Biochemist: The target is a DUF3572 family protein from Hyphomicrobiales, with this sequence: MPIKERPAERARADDIALQALTFLAGDAERIAGFLEATGLDPSGLRDAVKRADFGAGVLAYLLSDEPLLLVFCAHASVEPATVSRAHDLLSPPVDPDSVVRRAH

The starting nanobody, numbered sequentially along its chain, is: EVQLVESGGGLVQPGGSLRLSCAASGRSPGVLTMGWYRQAPGKGRELVAGIKALSGKTGYADSVKGRFTISRDNAKNTLYLQMNSLRPEDTAVYYCAFSRSPSPRPPVSDVDYWGQGTLVTVSS

The predicted pose of the binder on its target:
């Protein structure tokens, strides 16, 4: 079993995703942009927050919009690389065979 | 960087069916839409179908509506294209693509990551 960055790193990634959602929801134009870009309607958002990939989806949205990402990063006192790392941790598990392999 | 690997192409008779798969590995920051594109011999690459990553909403080229279905298995990070009622004009190399565009039908110029392609031949 490969070593996974589990409790502490996942918890931080979840926290960053929650901060991102809160940041988006705190402004009517921001949350509207998120819903439009992701295709969620307000009722679909209630169901979406229960999905395992929801946090990754929130962070993918920020990562797709650099000006907004930078505003979030300043608000949350994190670097863009930290947001990208959190996105990777929250994304669906990578197939173990998809890891880059060294040639022999 | 994300790597996209298509499979499932082959030779099929008109009216037949094929299912294409796209396995994704690696990092794809900011990707909002995934899709299938195709390129017939001597022609430009065109959108076939797209799906929004979070909502699952889809978009289709008019020429394939009702015959093709795009879907995704989030647990396996795999994108599918079910192709039914195939026609000779569907003959093409099919490409998996990831895009930071929010559109369910991103134009080719908005695609950020391409796969290697898988050939589908529909022989009359």

Structural biologist: All structures and outcomes here come from computation, not from experiment.

Biochemist: Does the first trial, P29I/P102L, raise, lower or preserve binding?

Structural biologist: It lowers predicted binding sharply. In the starting design, P29 in CDR1 only grazes the target, while P102 in CDR3 rests on target A37. The variant has no reliable docked position. Prolines restrict the backbone, so losing them may loosen the loops, but neither mutation can be blamed individually.

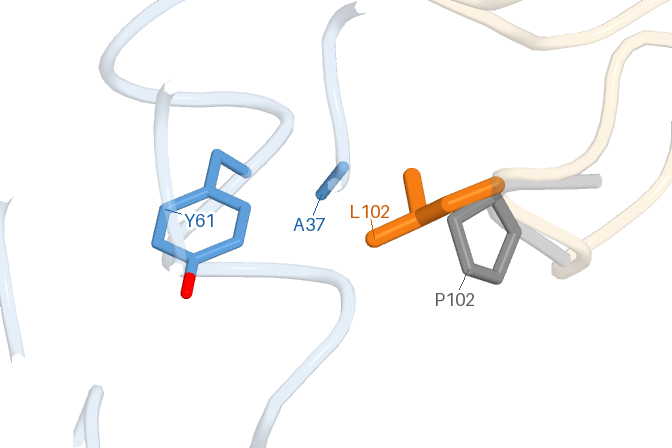
P102L overlaid on the starting pose near target A37 and Y61, with the old side chain gray, the new one orange and target residues blue. Dashes in these pictures mark polar contacts in a single prediction; the text goes by what most predictions agree on, which may be fewer bonds.

Biochemist: Is S28N/G30A, in CDR1, harmful or helpful to the complex?

Structural biologist: Very helpful, by prediction. Both original residues hardly reach the target. Now N28 lies against target S91 and hydrogen-bonds to the backbone of P92, while A30 meets target A60, L63 and H87. Binder R27 loses a hydrogen bond to target S84, but binder R100 gains contact with S64. Slightly larger side chains seem to close gaps. This becomes the parent, the design that further mutations build on.

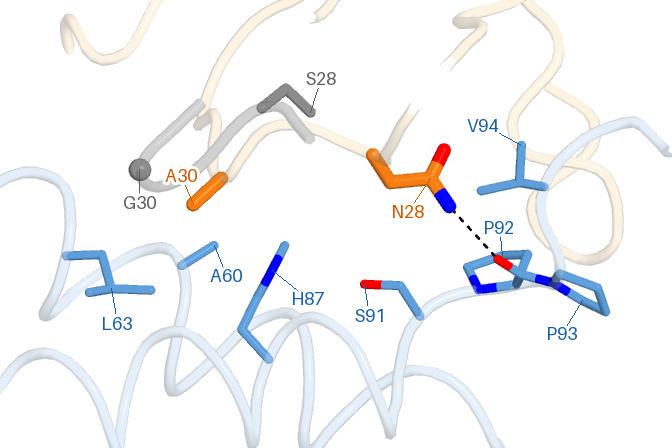
S28N and G30A with target A60, L63, H87, S91 and P92.

Biochemist: Is binding preserved, improved or reduced after K52Y/A53F in CDR2?

Structural biologist: Improved in the model, so both are carried forward. Y52 trades the lysine's hydrogen bonds to the backbone of target E36 and A37 for packing on T38 and G39. Where alanine only brushed target R51, F53 covers target D53 and G57. Glycine leaves backbone exposed, which plausibly suits flat rings.

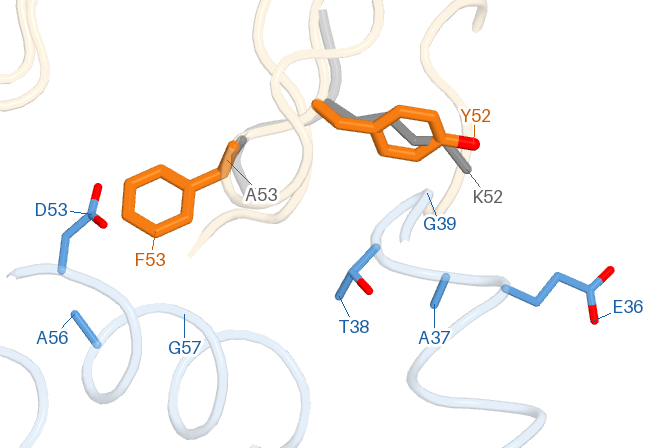
K52Y and A53F with target E36, A37, T38, G39, D53 and G57.

Biochemist: What does S55P/P102E do to binding?

Structural biologist: It lowers it greatly in the prediction, leaving no credible pose. Binder S55 hydrogen-bonds to the backbone of target T38 and lies against G39 and L40, and proline has no hydrogen-bond donor. Glutamate at binder 102 also brings charge to a nonpolar contact with target A37. Either could be responsible.

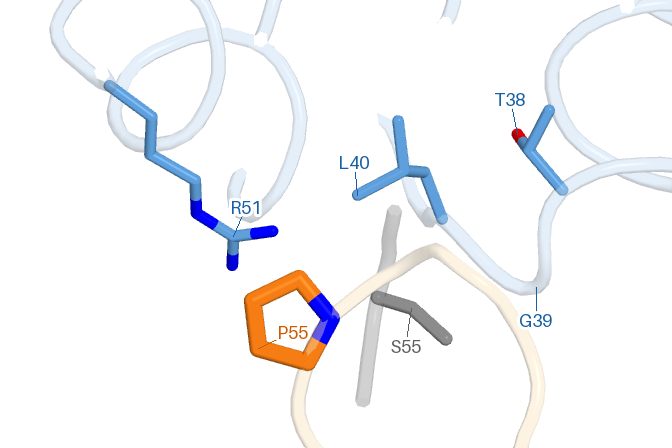
S55P superimposed on the parent's pose beside target T38, G39 and L40.

Biochemist: Does L54F, in CDR2, help or harm?

Structural biologist: It is predicted to do considerable harm. Binder L54 nestles among target F34, T38, L40, F54 and G57, with a backbone hydrogen bond to R51. Phenylalanine keeps all of that and adds target A48, so the contacts don't explain the loss. Perhaps the ring fits this hydrophobic pocket only with strain.

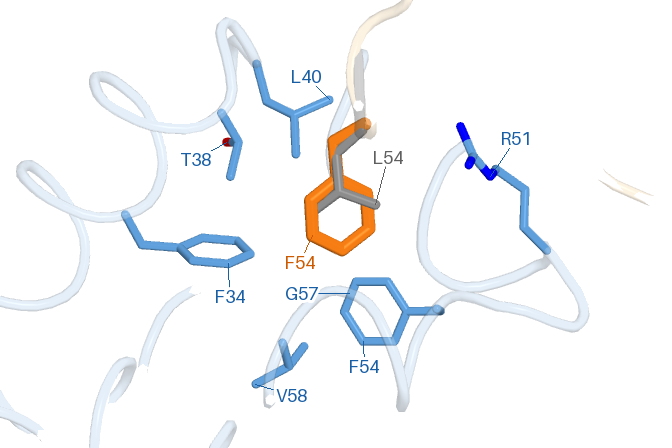
L54F among target F34, T38, L40, F54 and G57.

Biochemist: With N28W/Y52N, is binding preserved, improved or reduced?

Structural biologist: Much reduced, the model says. W28 spreads over target S91, P92 and V94 but gives up the backbone hydrogen bond. N52 scarcely reaches the target, whereas tyrosine covered T38 and G39. Binder L32 and L54 also lose touch with target S64 and L40, respectively, suggesting that both loops sit less snugly.

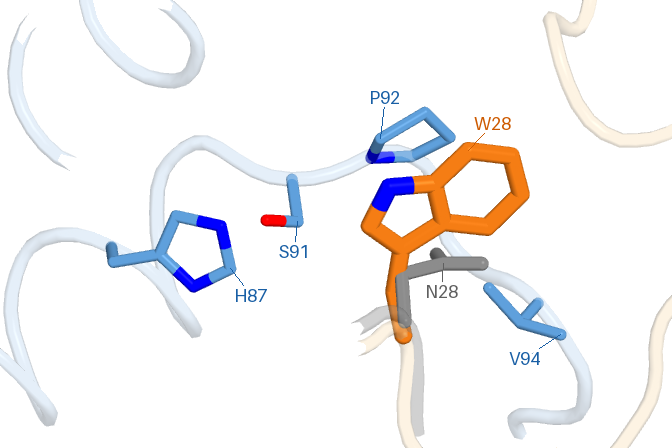
N28W beside target S91, P92 and V94.

Biochemist: Does L32Q raise binding, lower it or leave it alone?

Structural biologist: It lowers computed binding steeply. L32, in CDR1, leans on target Y61 and S64, and with glutamine no convincing complex emerges. The two side chains are similar in size, so the likely problem is a polar amide where the target's aromatic ring favors a hydrocarbon neighbor.

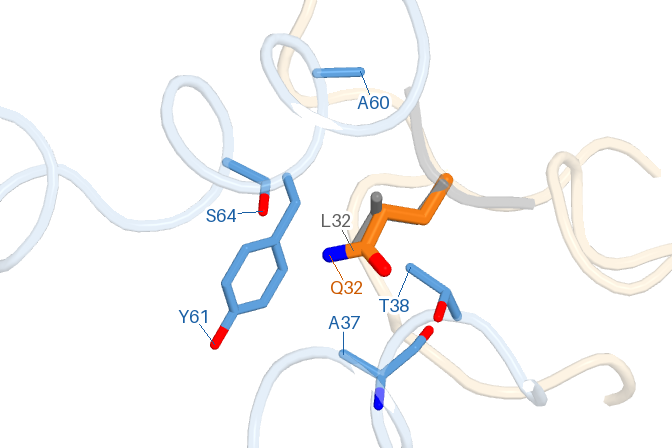
L32Q overlaid on the parent's pose near target A60, Y61 and S64.

Biochemist: Is L54Y/R100Q harmful or helpful?

Structural biologist: Very harmful in the prediction, with no dependable pose. Tyrosine brings a ring and a hydroxyl to the pocket where phenylalanine already fares poorly, and glutamine shortens the CDR3 side chain that reaches target S64. I suspect the tyrosine, but this trial can't separate them.

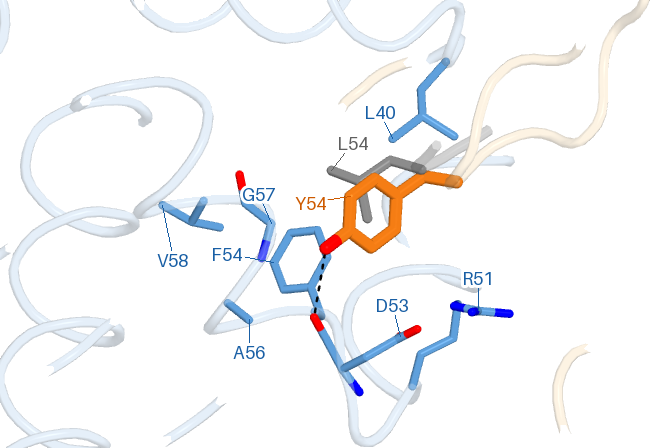
L54Y with target L40, R51, F54, G57 and V58.

Biochemist: Does F53I/S55Y preserve, improve or reduce binding?

Structural biologist: It reduces predicted binding heavily, and the placement becomes uncertain. A branched side chain replaces the flat ring over target D53 and G57, while a bulky one replaces the serine tucked against target T38, G39 and L40. Lost packing and crowding are both plausible.

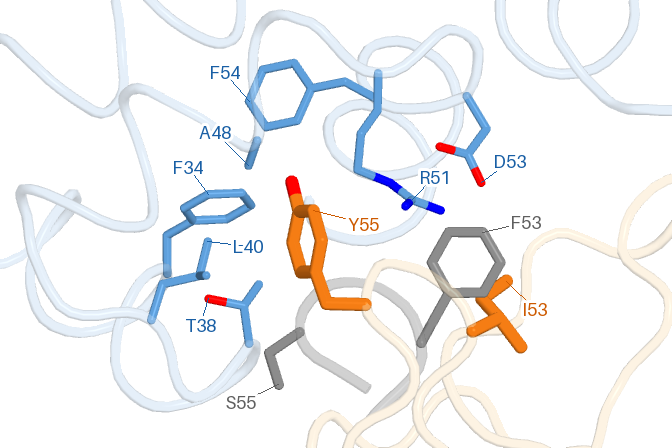
F53I and S55Y with target T38, L40, R51, D53 and F54.

Biochemist: And F53G: does binding rise, fall or hold?

Structural biologist: It falls a long way in the model, which finds no trustworthy pose. This single mutation removes the side chain covering target D53 and G57. That suggests the ring matters, though glycine may also make CDR2 too flexible.

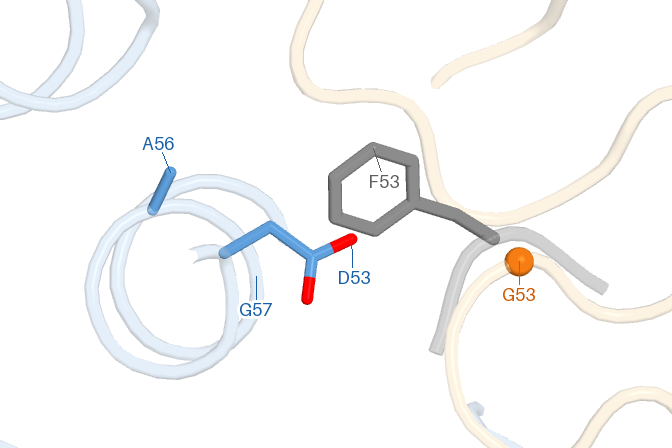
F53G near target D53, A56 and G57.

Biochemist: Is R100Y helpful or harmful to the complex?

Structural biologist: Helpful, as computed, and it joins the parent. Arginine touches target S64, whereas tyrosine covers both A60 and S64, so an uncharged ring seems to suit these small helix residues. CDR1 adjusts too. Binder A30 moves from target A60 and L63 to A56, and binder N28 now packs on target P92 and hydrogen-bonds to the backbone of P93 instead.

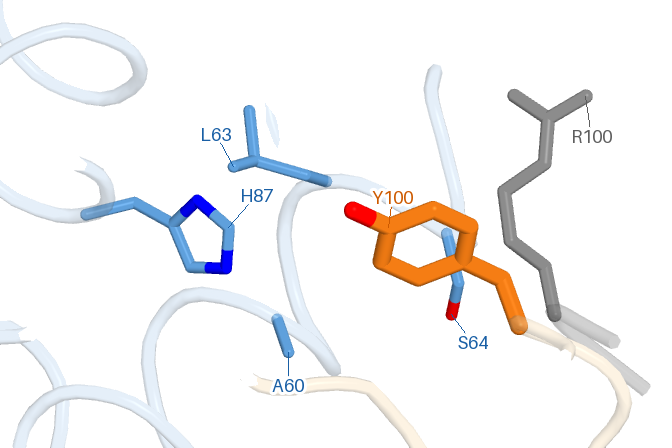
R100Y with target A60, L63, S64 and H87.

Biochemist: Following F53L, is binding preserved, improved or reduced?

Structural biologist: Strongly reduced, by prediction, with no settled pose. In this parent, binder F53 lies against target D53, G57 and P92, and its backbone hydrogen-bonds to R51. Leucine is hydrophobic too, so greasiness alone seems insufficient. The ring's breadth and flatness probably count.

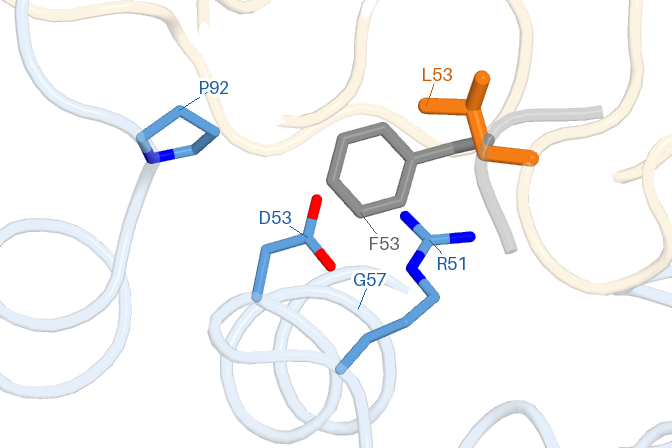
F53L superimposed on the parent's pose among target R51, D53, G57 and P92.

Biochemist: Does A30G raise, lower or preserve binding?

Structural biologist: It lowers modelled binding markedly. Binder A30 touches target A56 and makes backbone hydrogen bonds to H87 and S91, while glycine only skims A60 and H87. Binder N28 and F53 both lose their packing on target P92, and N28's hydrogen bond shifts back from P93 to P92. One methyl group apparently steadies the whole neighborhood.

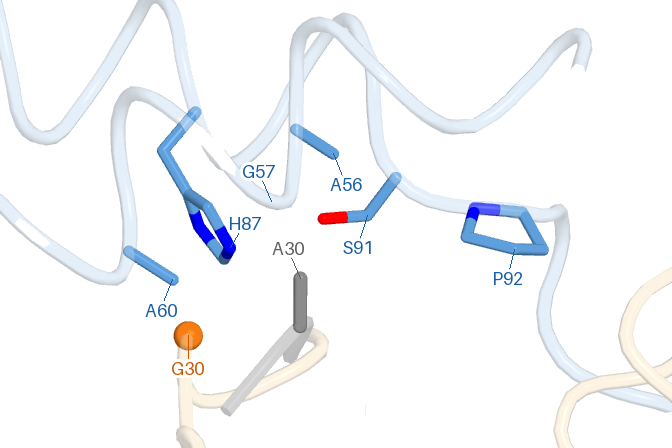
A30G with target A56, A60, H87, S91 and P92.

Biochemist: Does P29V/K57I harm or help?

Structural biologist: The predicted harm is large, and no reliable complex forms. Binder P29 has little contact but may shape CDR1. K57, in CDR2, lies along target G39 and hydrogen-bonds to its backbone, which an isoleucine side chain cannot do. Their separate effects are unknown.

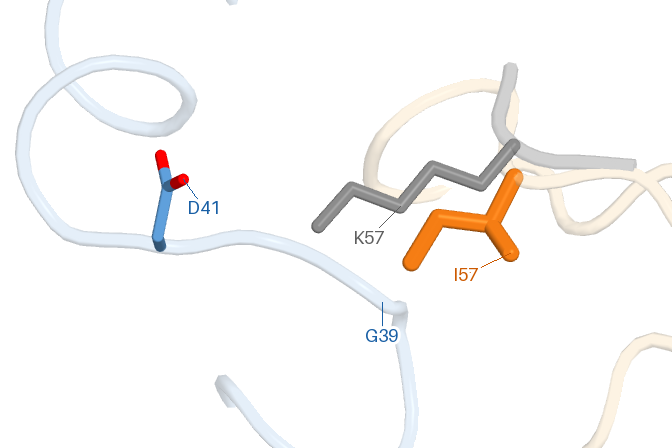
K57I overlaid on the parent's pose near target G39 and D41.

Biochemist: Is binding preserved, improved or reduced with F53A/P107G?

Structural biologist: Substantially reduced in the model. Binder A53 keeps the backbone hydrogen bond to target R51 but loses the packing on D53, G57 and P92. Binder L54 also slips off target L40, and Y100 off S64. Position 107, in CDR3, makes no lasting contact either way. The missing ring fits the earlier trials, although a looser CDR3 could contribute.

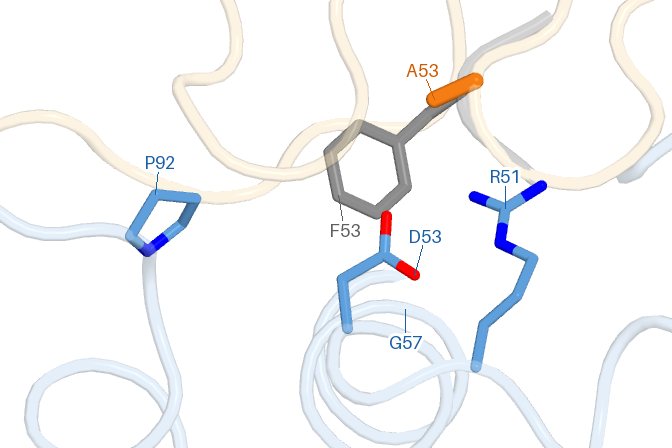
F53A with target R51, D53, G57 and P92.

Biochemist: Does V31F/K57G raise, lower or preserve binding?

Structural biologist: It lowers predicted binding a great deal. In CDR1, F31 only grazes target A60, just as valine does, while binder G57 loses both the packing and the hydrogen bond at target G39. Binder N28 and A30 also shift partners. Losing the lysine is the more obvious cost, but it isn't isolated.

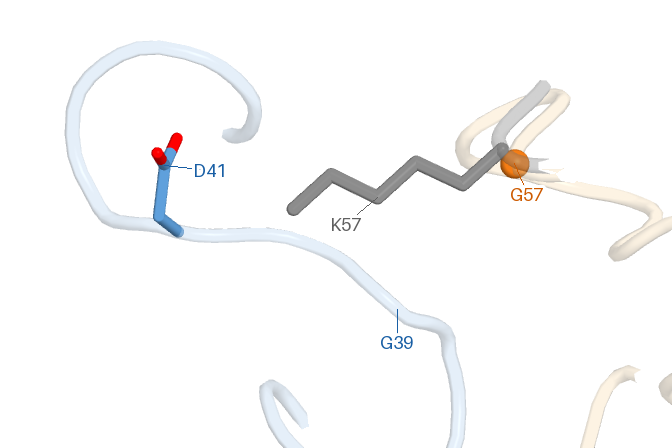
K57G near target G39 and D41.

Biochemist: Which design comes out best overall?

Structural biologist: The one carrying S28N/G30A/K52Y/A53F/R100Y. It is predicted to bind far better than the start, with a confidently modelled interface. Its sequence is: EVQLVESGGGLVQPGGSLRLSCAASGRNPAVLTMGWYRQAPGKGRELVAGIYFLSGKTGYADSVKGRFTISRDNAKNTLYLQMNSLRPEDTAVYYCAFSYSPSPRPPVSDVDYWGQGTLVTVSS

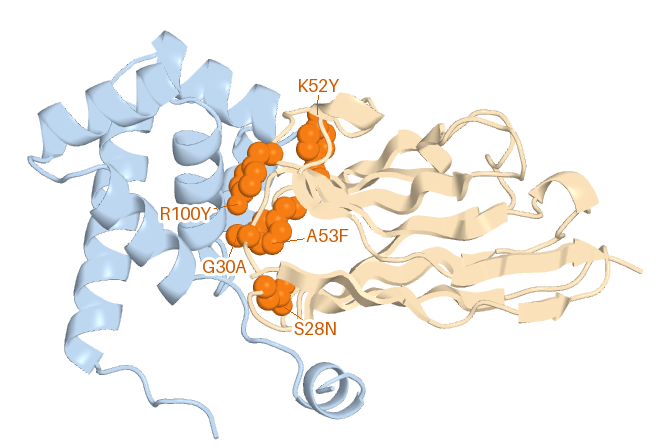
The final complex, with the target pale blue, the binder pale orange and side chains that differ from the start as orange spheres.

Biochemist: What does this target want from a binder?

Structural biologist: The predictions favor closely fitted packing, edged by hydrogen bonds to the target's backbone. In CDR2, they favor leucine at 54 for the pocket lined by target F34, L40 and F54, and phenylalanine at 53 across target D53, G57 and P92. Binder Y52, S55 and K57 hold the stretch around target G39, though they are only ever mutated in pairs with other changes.

In CDR1, they favor alanine at 30, leucine at 32 against target Y61 and, less certainly, asparagine at 28 to bond with the target backbone near P93. In CDR3, tyrosine at 100 suits target A60 and S64. Salt bridges from binder R27 to target D88 and binder R72 to target D53 appear in the final model but are untested.

On the binder, the predictions argue against rings at 54, smaller or aliphatic residues at 53, glutamine at 32 and glycine at 30. Replacing P29 or P102 also looks risky, on evidence from paired mutations alone. Extra contacts are no guarantee of a better design, as L54F shows.